# Reshaping a nanobody against a YCII-related protein

An arginine stands on a strand at one edge of this binding site, beside a helical face of leucines, valines and glutamates. The target is a YCII-related domain-containing protein from Cellulomonas, possibly just one domain of it, and the binder is a 113-residue nanobody. Nothing here is measured: every structure and every effect on binding is a computed prediction.

Target sequence: MEHVMFVIDHDEAQAEPTGELLAQHVAWLESVEGVRVFGARLRLPSDATVVRRRGDEVLVTAGPFAETTEWIGGFDVLEVPTSDDAIVIAARHPGAADGCVEVRAAWPFEA

Starting nanobody: QVQLQESGGGLVQPGGSLRLSCAASGTIDDDTLMGWYRQAPGKERELVASILGEDGTYYAESVEGRFTISRDNVKNTLYLQMNSLKPEDTAMYYCRDFYSHSWGQGTQVTVSS

Modelled complex:
């Protein structure tokens, strides 16, 4: 069952871990080989683009869709048997220690 | 999948230097988390160094001050500069792309008197 982990940042420096914190990120990535389907570190909200369509008009604006003190810094897709498995994996992520990790189960359409 | 190919290993005397290279088939940029592992005969593979961005580096305590990890985003190549080599550094060295979980095939480094 697929789950998405959102790593939630509150400080731009969290995007560029170094030293022992970088080693902790590496250790987490190694621990999830086989269950992590894919993921990415995301650019800052200041680099975001919002696209809306109103009738035949496409509206493109810079910045995030909402101004917040926390933002999605990255995400990982997990293939695990249960939501409890995803929570255990998220709890080990370095971002859980200094901030939070939001876990969302995938909600597939009926096949 | 990213394909990785190491080179630059060899036989060197204690105190010597080597520079390892890892050529990648995909794009290497500031968002790529990469590193070097090594494995000595009969031992577990260990992380030697990793790099993310320009300044995000990690070194194992056993190599800090002697080894330098770097990358060239134009050449899509990861490097490990190894100075003041010791017999304990003898191992197969592997390049790793952590996000894609890809490994290279390894290059042998042998340090002996």
């Amino acid at each position: 069952m697929e789950h998405v982990m959102f790593v939630i940042d509150h400080d731009e420096a969290q995007a560029e871990p170094t030293g022992e914190l970088l080693a902790q990120h590496v250790a987490w990535l190694e621990s999830v080989e086989g269950v992590r389907v894919f993921g990415a570190r995301l650019r800052l909200p200041s680099d975001a683009t919002v696209v809306r369509r109103r009738g035949d008009e496409v509206l493109v604006t810079a910045g995030p869709f909402a101004e917040t003190t926390e933002w999605i810094g990255g995400f990982d897709v997990l293939e695990v048997p249960t939501s409890d498995d995803a929570i255990v994996i998220a709890a080990r992520h370095p971002g859980a220690a200094d901030g939070c990790v939001e876990v969302r189960a995938a909600w597939p359409f009926e096949a | 999948q990213v394909q990785l190919q190491e080179s630059g290993g060899g036989l060197v005397q204690p105190g010597g230097s080597l520079r390892l290279s890892c050529a990648a088939s995909g794009t290497i940029d500031d968002d790529t988390l990469m590193g070097w592992y090594r494995q000595a005969p009969g031992k577990e593979r260990e992380l030697v160094a990793s790099i993310l961005g320009e300044d995000g580096t990690y070194y194992a305590e056993s190599v800090e001050g002697r080894f330098t990890i770097s990358r060239d985003n134009v050449k899509n190549t990861l490097y490990l500069q190894m100075n003041s080599l010791k017999p304990e550094d003898t191992a197969m060295y592997y390049c790793r792309d952590f996000y894609s979980h890809s490994w290279g095939q390894g290059t042998q480094v042998t340090v002996s008197s």

At the start, the nanobody's first binding loop, CDR1, meets that arginine, target Arg41. CDR2 lies along target Pro17 to Ala23, and CDR3 reaches from target Val26 to Arg36. Every replacement is in the nanobody, and each mutant is built on and compared with the current lead, the best design so far.

## His101→Glu

Does binding rise after His101→Glu?

Result: No, predicted binding falls sharply. In CDR3, His101 rests against target Glu33 and hydrogen-bonds to target Arg36. The mutant has no reliable pose, but a negative charge beside Glu33 is a plausible cause.

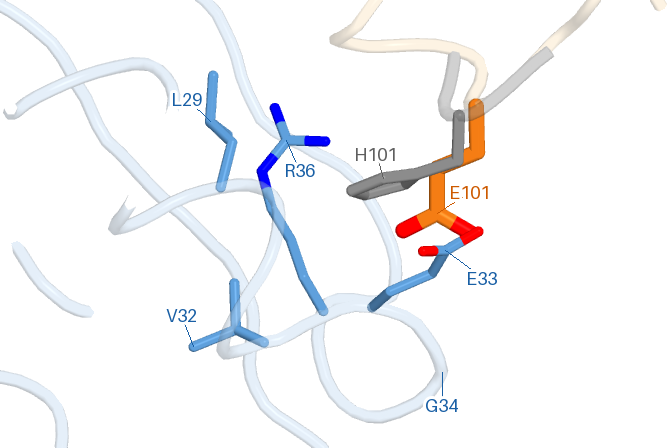
His101→Glu near target Glu33 and Arg36, with the old side chain gray, the new one orange and target residues blue. Only one of the repeated predictions is pictured each time, with dashes for its possible hydrogen bonds; the text follows the consensus of the predictions, so the two can differ.

## Ser50→Asp/Leu52→Val

How does binding shift, if at all, with Ser50→Asp/Leu52→Val?

Result: It shifts far downward in the prediction. In CDR2, Ser50 grazes target Leu22 and Val26, while Leu52 nestles against target Pro17, Leu22 and Arg41. The mutant cannot be placed confidently. Either a charge beside greasy residues or the shorter valine could be responsible.

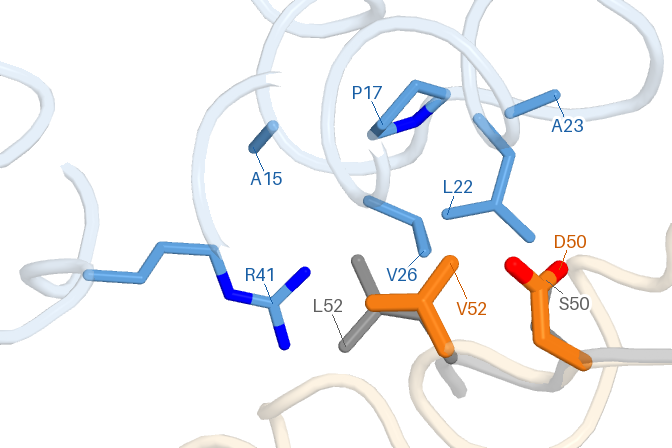
Ser50→Asp/Leu52→Val, overlaid on the earlier pose, near target Pro17, Leu22, Val26 and Arg41.

## Gly56→Tyr

Does Gly56→Tyr weaken the interaction?

Result: Yes, the modelled interaction weakens. The new CDR2 ring leans on target Glu16 and Pro17, where glycine made little contact. However, binder Asp30 and Thr57 lose their backbone hydrogen bonds to target Arg41 and Gly19, respectively, which may outweigh the added packing.

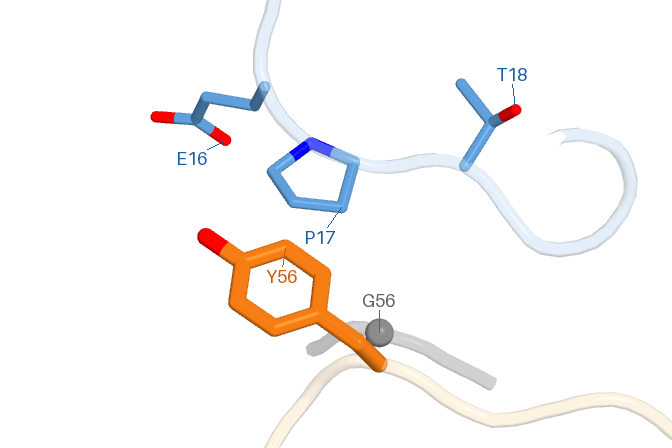
Gly56→Tyr beside target Glu16, Pro17 and Thr18.

## Arg96→Lys/Phe98→Arg

Does Arg96→Lys/Phe98→Arg compromise binding?

Result: Yes, predicted binding is badly compromised. In CDR3, Arg96 forms salt bridges with target Glu30 and Glu33, and Phe98 covers target Val26 and Glu30. No dependable pose emerges for the mutant. Lysine may bridge less well, or arginine may suit the valine poorly.

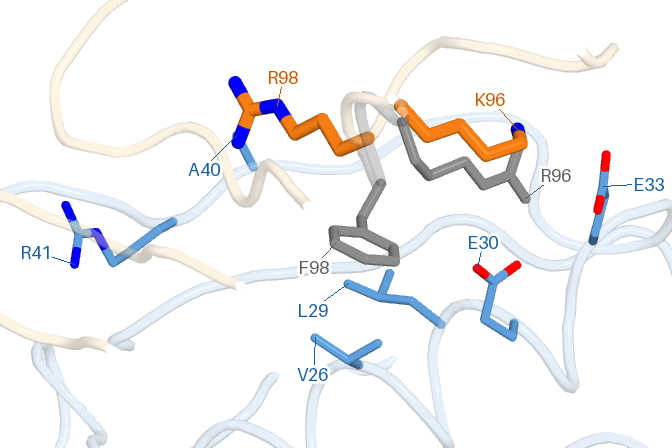
Arg96→Lys/Phe98→Arg, overlaid on the earlier pose, near target Val26, Glu30 and Glu33.

## His101→Tyr

How would His101→Tyr change engagement with the target?

Result: It strengthens predicted engagement, and this mutant becomes the current lead. Tyrosine keeps the contact with target Glu33, packs against target Leu29 and Arg36, and hydrogen-bonds to the Leu29 backbone. Its longer reach seems to repay the loss of histidine's hydrogen bond to Arg36.

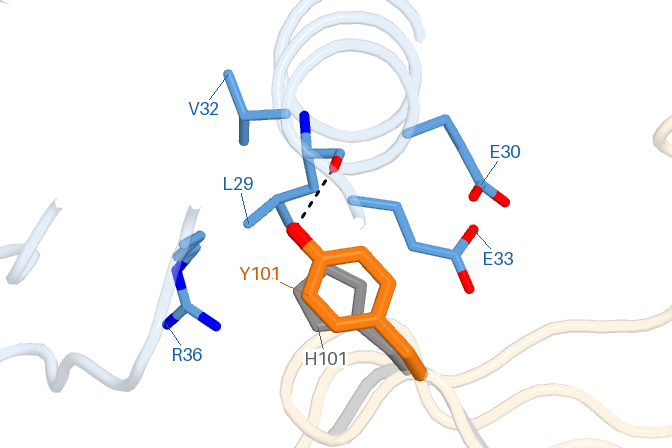
His101→Tyr among target Leu29, Glu33 and Arg36.

## Asp31→Pro/Phe98→Leu

Does Asp31→Pro/Phe98→Leu make the nanobody a weaker binder?

Result: No, it is predicted to be a stronger one, and both replacements carry forward. In CDR1, Pro31 trades a salt bridge with target Arg41 for packing against it. Leu98 keeps target Val26 but leaves target Glu30, which gains packing from binder Tyr37 and loses its bridge to binder Arg96. Proline may stiffen its loop or leucine may fit better, but their effects cannot be separated.

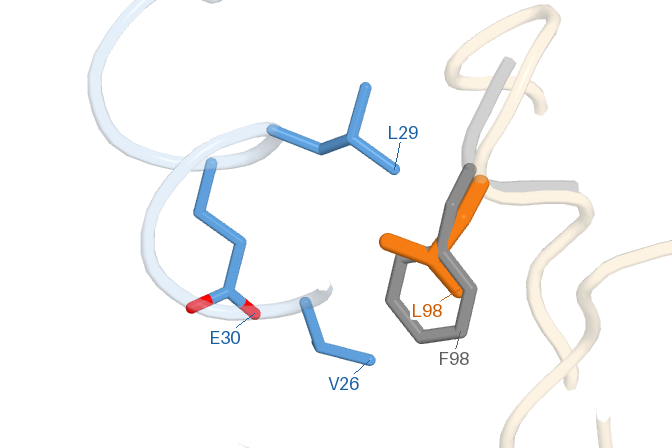
Phe98→Leu near target Val26, Leu29 and Glu30.

## Thr57→His/Tyr58→Trp/Tyr99→Asn

Does binding rise after Thr57→His/Tyr58→Trp/Tyr99→Asn?

Result: Yes, computed binding rises, making this the current lead. In CDR2, His57 retains the backbone hydrogen bonds to target Thr18 and Gly19. Trp58 still covers target Gly19 and Ala23, but exchanges target Leu22 for packing and a hydrogen bond with target Glu20.

In CDR3, Asn99 gives up target Leu29, keeps a backbone hydrogen bond to target Arg36, and adds bonds to that arginine and the target's Gly39 backbone. The extra polar contacts may together explain the gain.

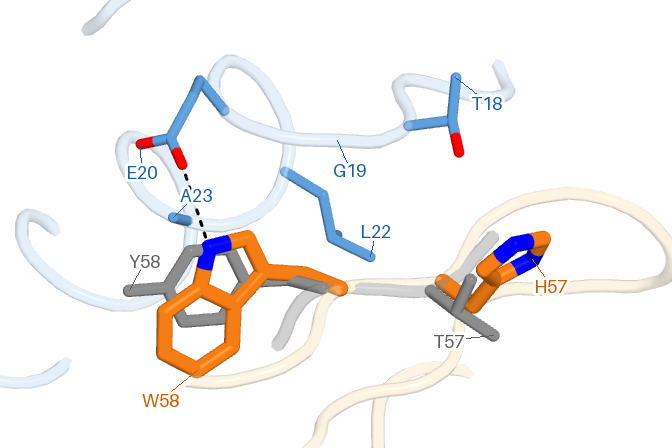
Thr57→His/Tyr58→Trp along target Thr18, Gly19, Glu20 and Ala23.

## Ser50→His/Tyr101→Arg

How does binding shift, if at all, with Ser50→His/Tyr101→Arg?

Result: Predicted binding drops steeply. The mutant's pose is uncertain, so any explanation is tentative. Histidine may crowd target Leu22 and Val26, while arginine removes the ring that lay against target Leu29, Glu33 and Arg36.

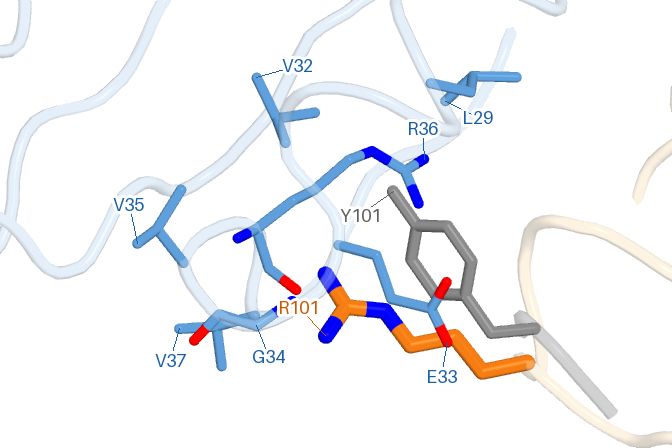
Tyr101→Arg, overlaid on the earlier pose, near target Leu29, Glu33 and Arg36.

## Ser50→Phe/Gly53→Asp

Does Ser50→Phe/Gly53→Asp weaken the interaction?

Result: Yes, the computed interaction weakens. Both original CDR2 residues only skim the target. Phe50 now presses on target Val26, and Asp53 forms a salt bridge with target Arg41 but sits near the like-charged target Glu16. Binder Leu52 loses Arg41 and binder Trp58 loses target Glu20, suggesting a disturbed loop.

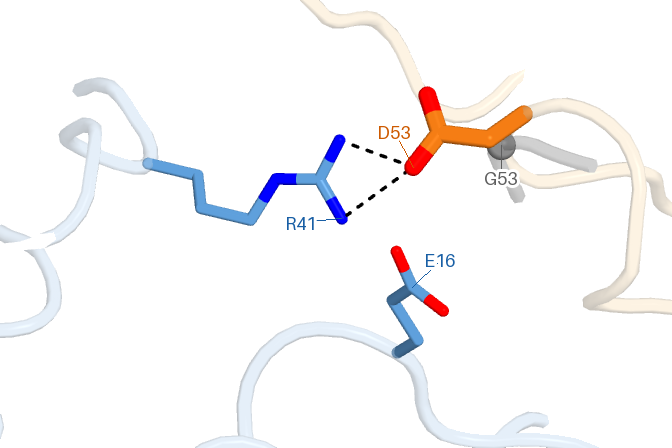
Gly53→Asp with target Glu16 and Arg41.

## Arg96→Tyr

Does Arg96→Tyr compromise binding?

Result: Yes, predicted binding suffers severely. No trustworthy pose is found. Neutral tyrosine cannot reproduce arginine's salt bridge to target Glu33, which may be the reason.

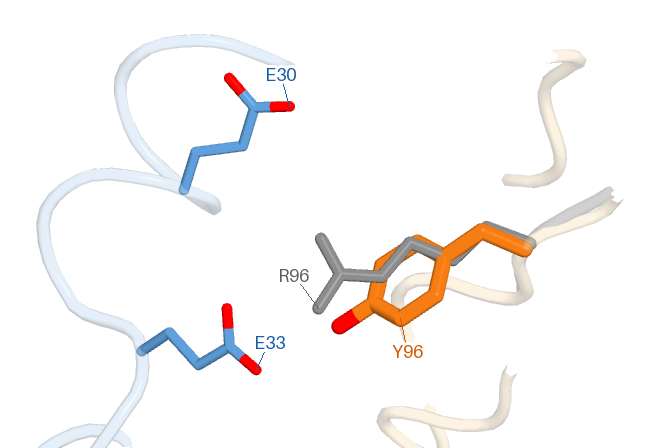
Arg96→Tyr, overlaid on the earlier pose, near target Glu30 and Glu33.

## Ile51→Lys/Gly53→Tyr

How would Ile51→Lys/Gly53→Tyr change engagement?

Result: Modelled engagement is about the same, so the current lead stays. Lys51 loses isoleucine's faint touch on target Leu22, and Tyr53, like glycine, only brushes target Glu16. Binder Leu52 gains packing against Glu16, to no evident benefit.

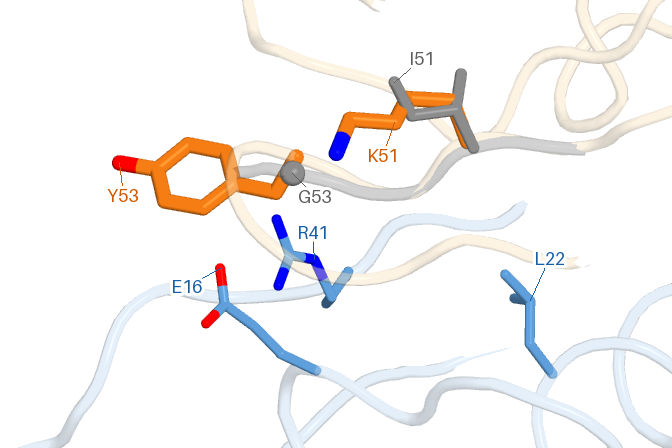
Ile51→Lys/Gly53→Tyr near target Glu16, Leu22 and Arg41.

## Leu52→Val/Asn99→Asp/Tyr101→Trp

Does Leu52→Val/Asn99→Asp/Tyr101→Trp make a weaker binder?

Result: Yes, it is predicted to be much weaker. Val52 no longer reaches target Arg41. Asp99 keeps its backbone bond to target Arg36 but loses asparagine's other bonds, to Arg36 and target Gly39. Trp101 picks up target Val32 and lets go of target Leu29. Any of these losses could contribute.

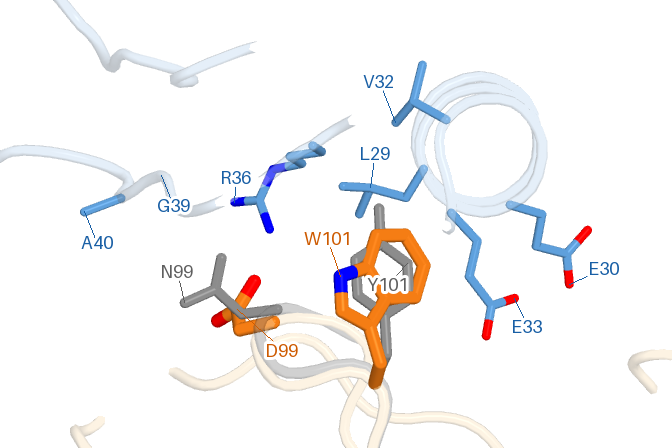
Asn99→Asp/Tyr101→Trp near target Leu29, Val32, Arg36 and Gly39.

## Leu52→Phe/Glu54→Ala/Tyr101→Arg

Does binding rise after Leu52→Phe/Glu54→Ala/Tyr101→Arg?

Result: No, computed binding falls a long way. In CDR2, Phe52 keeps leucine's partners, and Ala54 loses only a glancing contact with target Glu16. Arg101 swaps tyrosine's contacts for hydrogen bonds to the target backbone at Glu33, Arg36 and Val37, while binder Asn99 loses its bonds to Arg36. That points toward position 101 without isolating it.

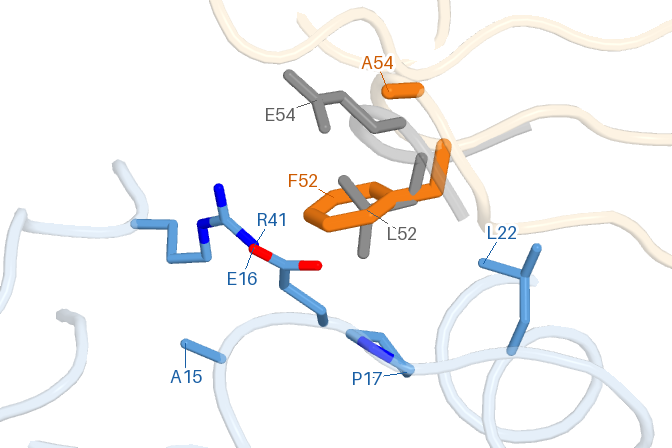
Leu52→Phe/Glu54→Ala near target Glu16, Pro17, Leu22 and Arg41.

## Thr32→Asn

How does binding shift, if at all, with Thr32→Asn?

Result: Predicted binding hardly moves, and the current lead stays. Neither side chain at this CDR1 position makes lasting contact with the target, which probably explains the tolerance.

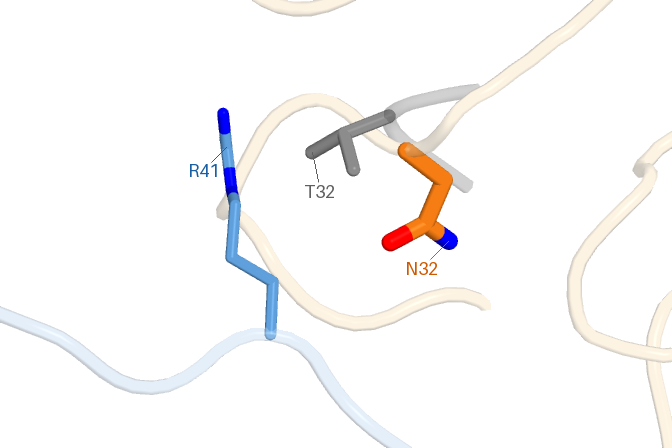
Thr32→Asn with target Arg41.

## His57→Thr

Does His57→Thr weaken the interaction?

Result: No, the modelled interaction is essentially unaffected, and His57 stays. Either residue bonds to target Thr18 and Gly19 through its backbone. The earlier gain from three replacements therefore probably comes from binder Trp58, Asn99 or both.

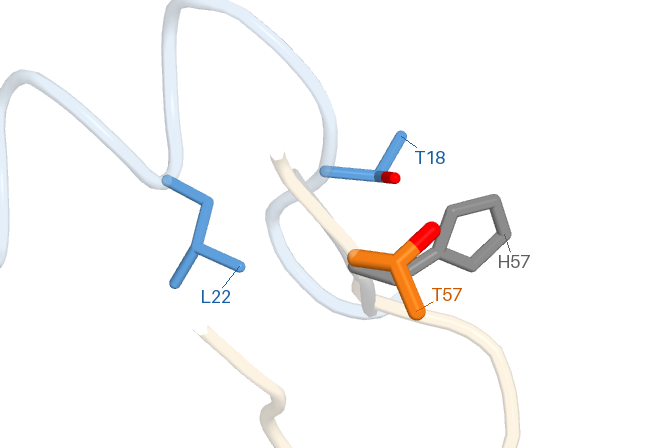
His57→Thr near target Thr18 and Leu22.

## Tyr101→Trp

Does Tyr101→Trp alone compromise binding?

Result: Yes, predicted binding is heavily compromised. Tryptophan lies against target Val32, Glu33 and Arg36 but loses both the packing and the backbone hydrogen bond at target Leu29. Binder Leu33 and Leu52 also lose target Val26 and Arg41, respectively, so the larger ring may unseat the wider interface.

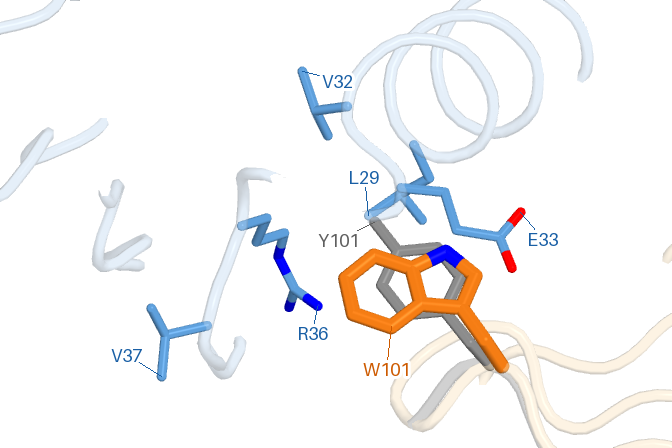
Tyr101→Trp among target Leu29, Val32, Glu33 and Arg36.

## Ser50→Phe

How would Ser50→Phe alone change engagement?

Result: It greatly weakens predicted engagement. Phenylalanine packs against target Val26, which serine only grazed, and the contacts do not explain the drop. Crowding is one possibility. The milder loss alongside Gly53→Asp hints that the aspartate partly compensated.

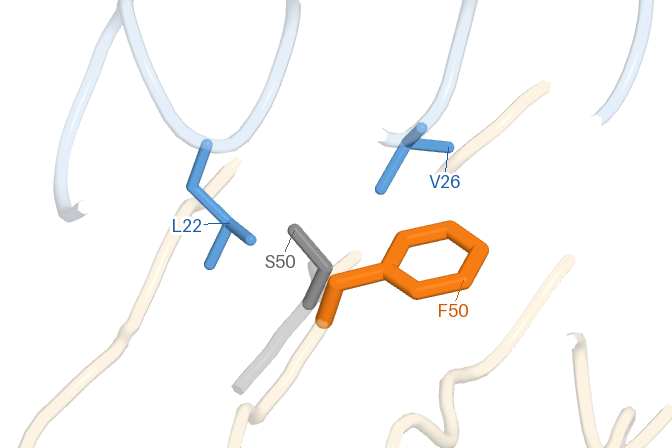
Ser50→Phe beside target Leu22 and Val26.

## The final design

The best design carries Asp31→Pro/Thr57→His/Tyr58→Trp/Phe98→Leu/Tyr99→Asn/His101→Tyr. It is predicted to bind far better than the starting nanobody, with a confidently modelled interface.

Final sequence: QVQLQESGGGLVQPGGSLRLSCAASGTIDDPTLMGWYRQAPGKERELVASILGEDGHWYAESVEGRFTISRDNVKNTLYLQMNSLKPEDTAMYYCRDLNSYSWGQGTQVTVSS

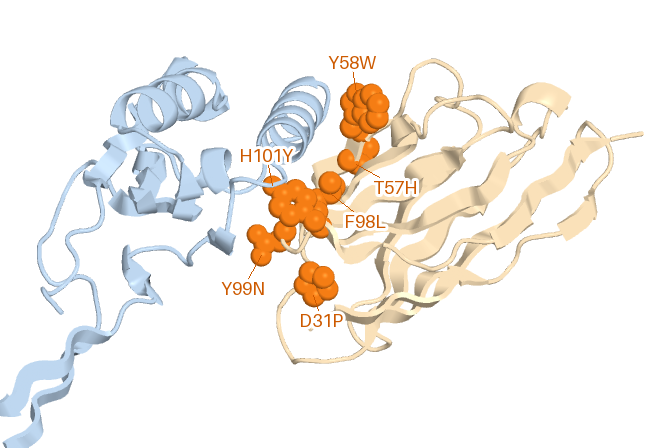
The whole final complex, with the target pale blue, the binder pale orange and side chains that differ from the start as orange spheres.

## What this target wants

In CDR3, the predictions most clearly favor tyrosine at binder position 101, where it packs against target Leu29, Glu33 and Arg36 and hydrogen-bonds to the Leu29 backbone. They also favor keeping binder Arg96 opposite target Glu33.

The target's greasy patch at Leu22 and Val26 is met by binder leucines at 33, 47, 52 and 98. Around it, the favored design sets binder Pro31 in CDR1, Trp58 against target Glu20, and Asn99 against target Arg36 and Gly39, although these three and Leu98 arrive only in combinations. Binder Tyr37 hydrogen-bonds to target Glu30, and position 57 works through its backbone, accepting histidine or threonine.

The predictions argue against glutamate or tryptophan at binder position 101, and probably arginine too, as well as tyrosine at 96. They favor leaving the small serine at 50: every mutant that changes it fares worse, though only phenylalanine is tested alone.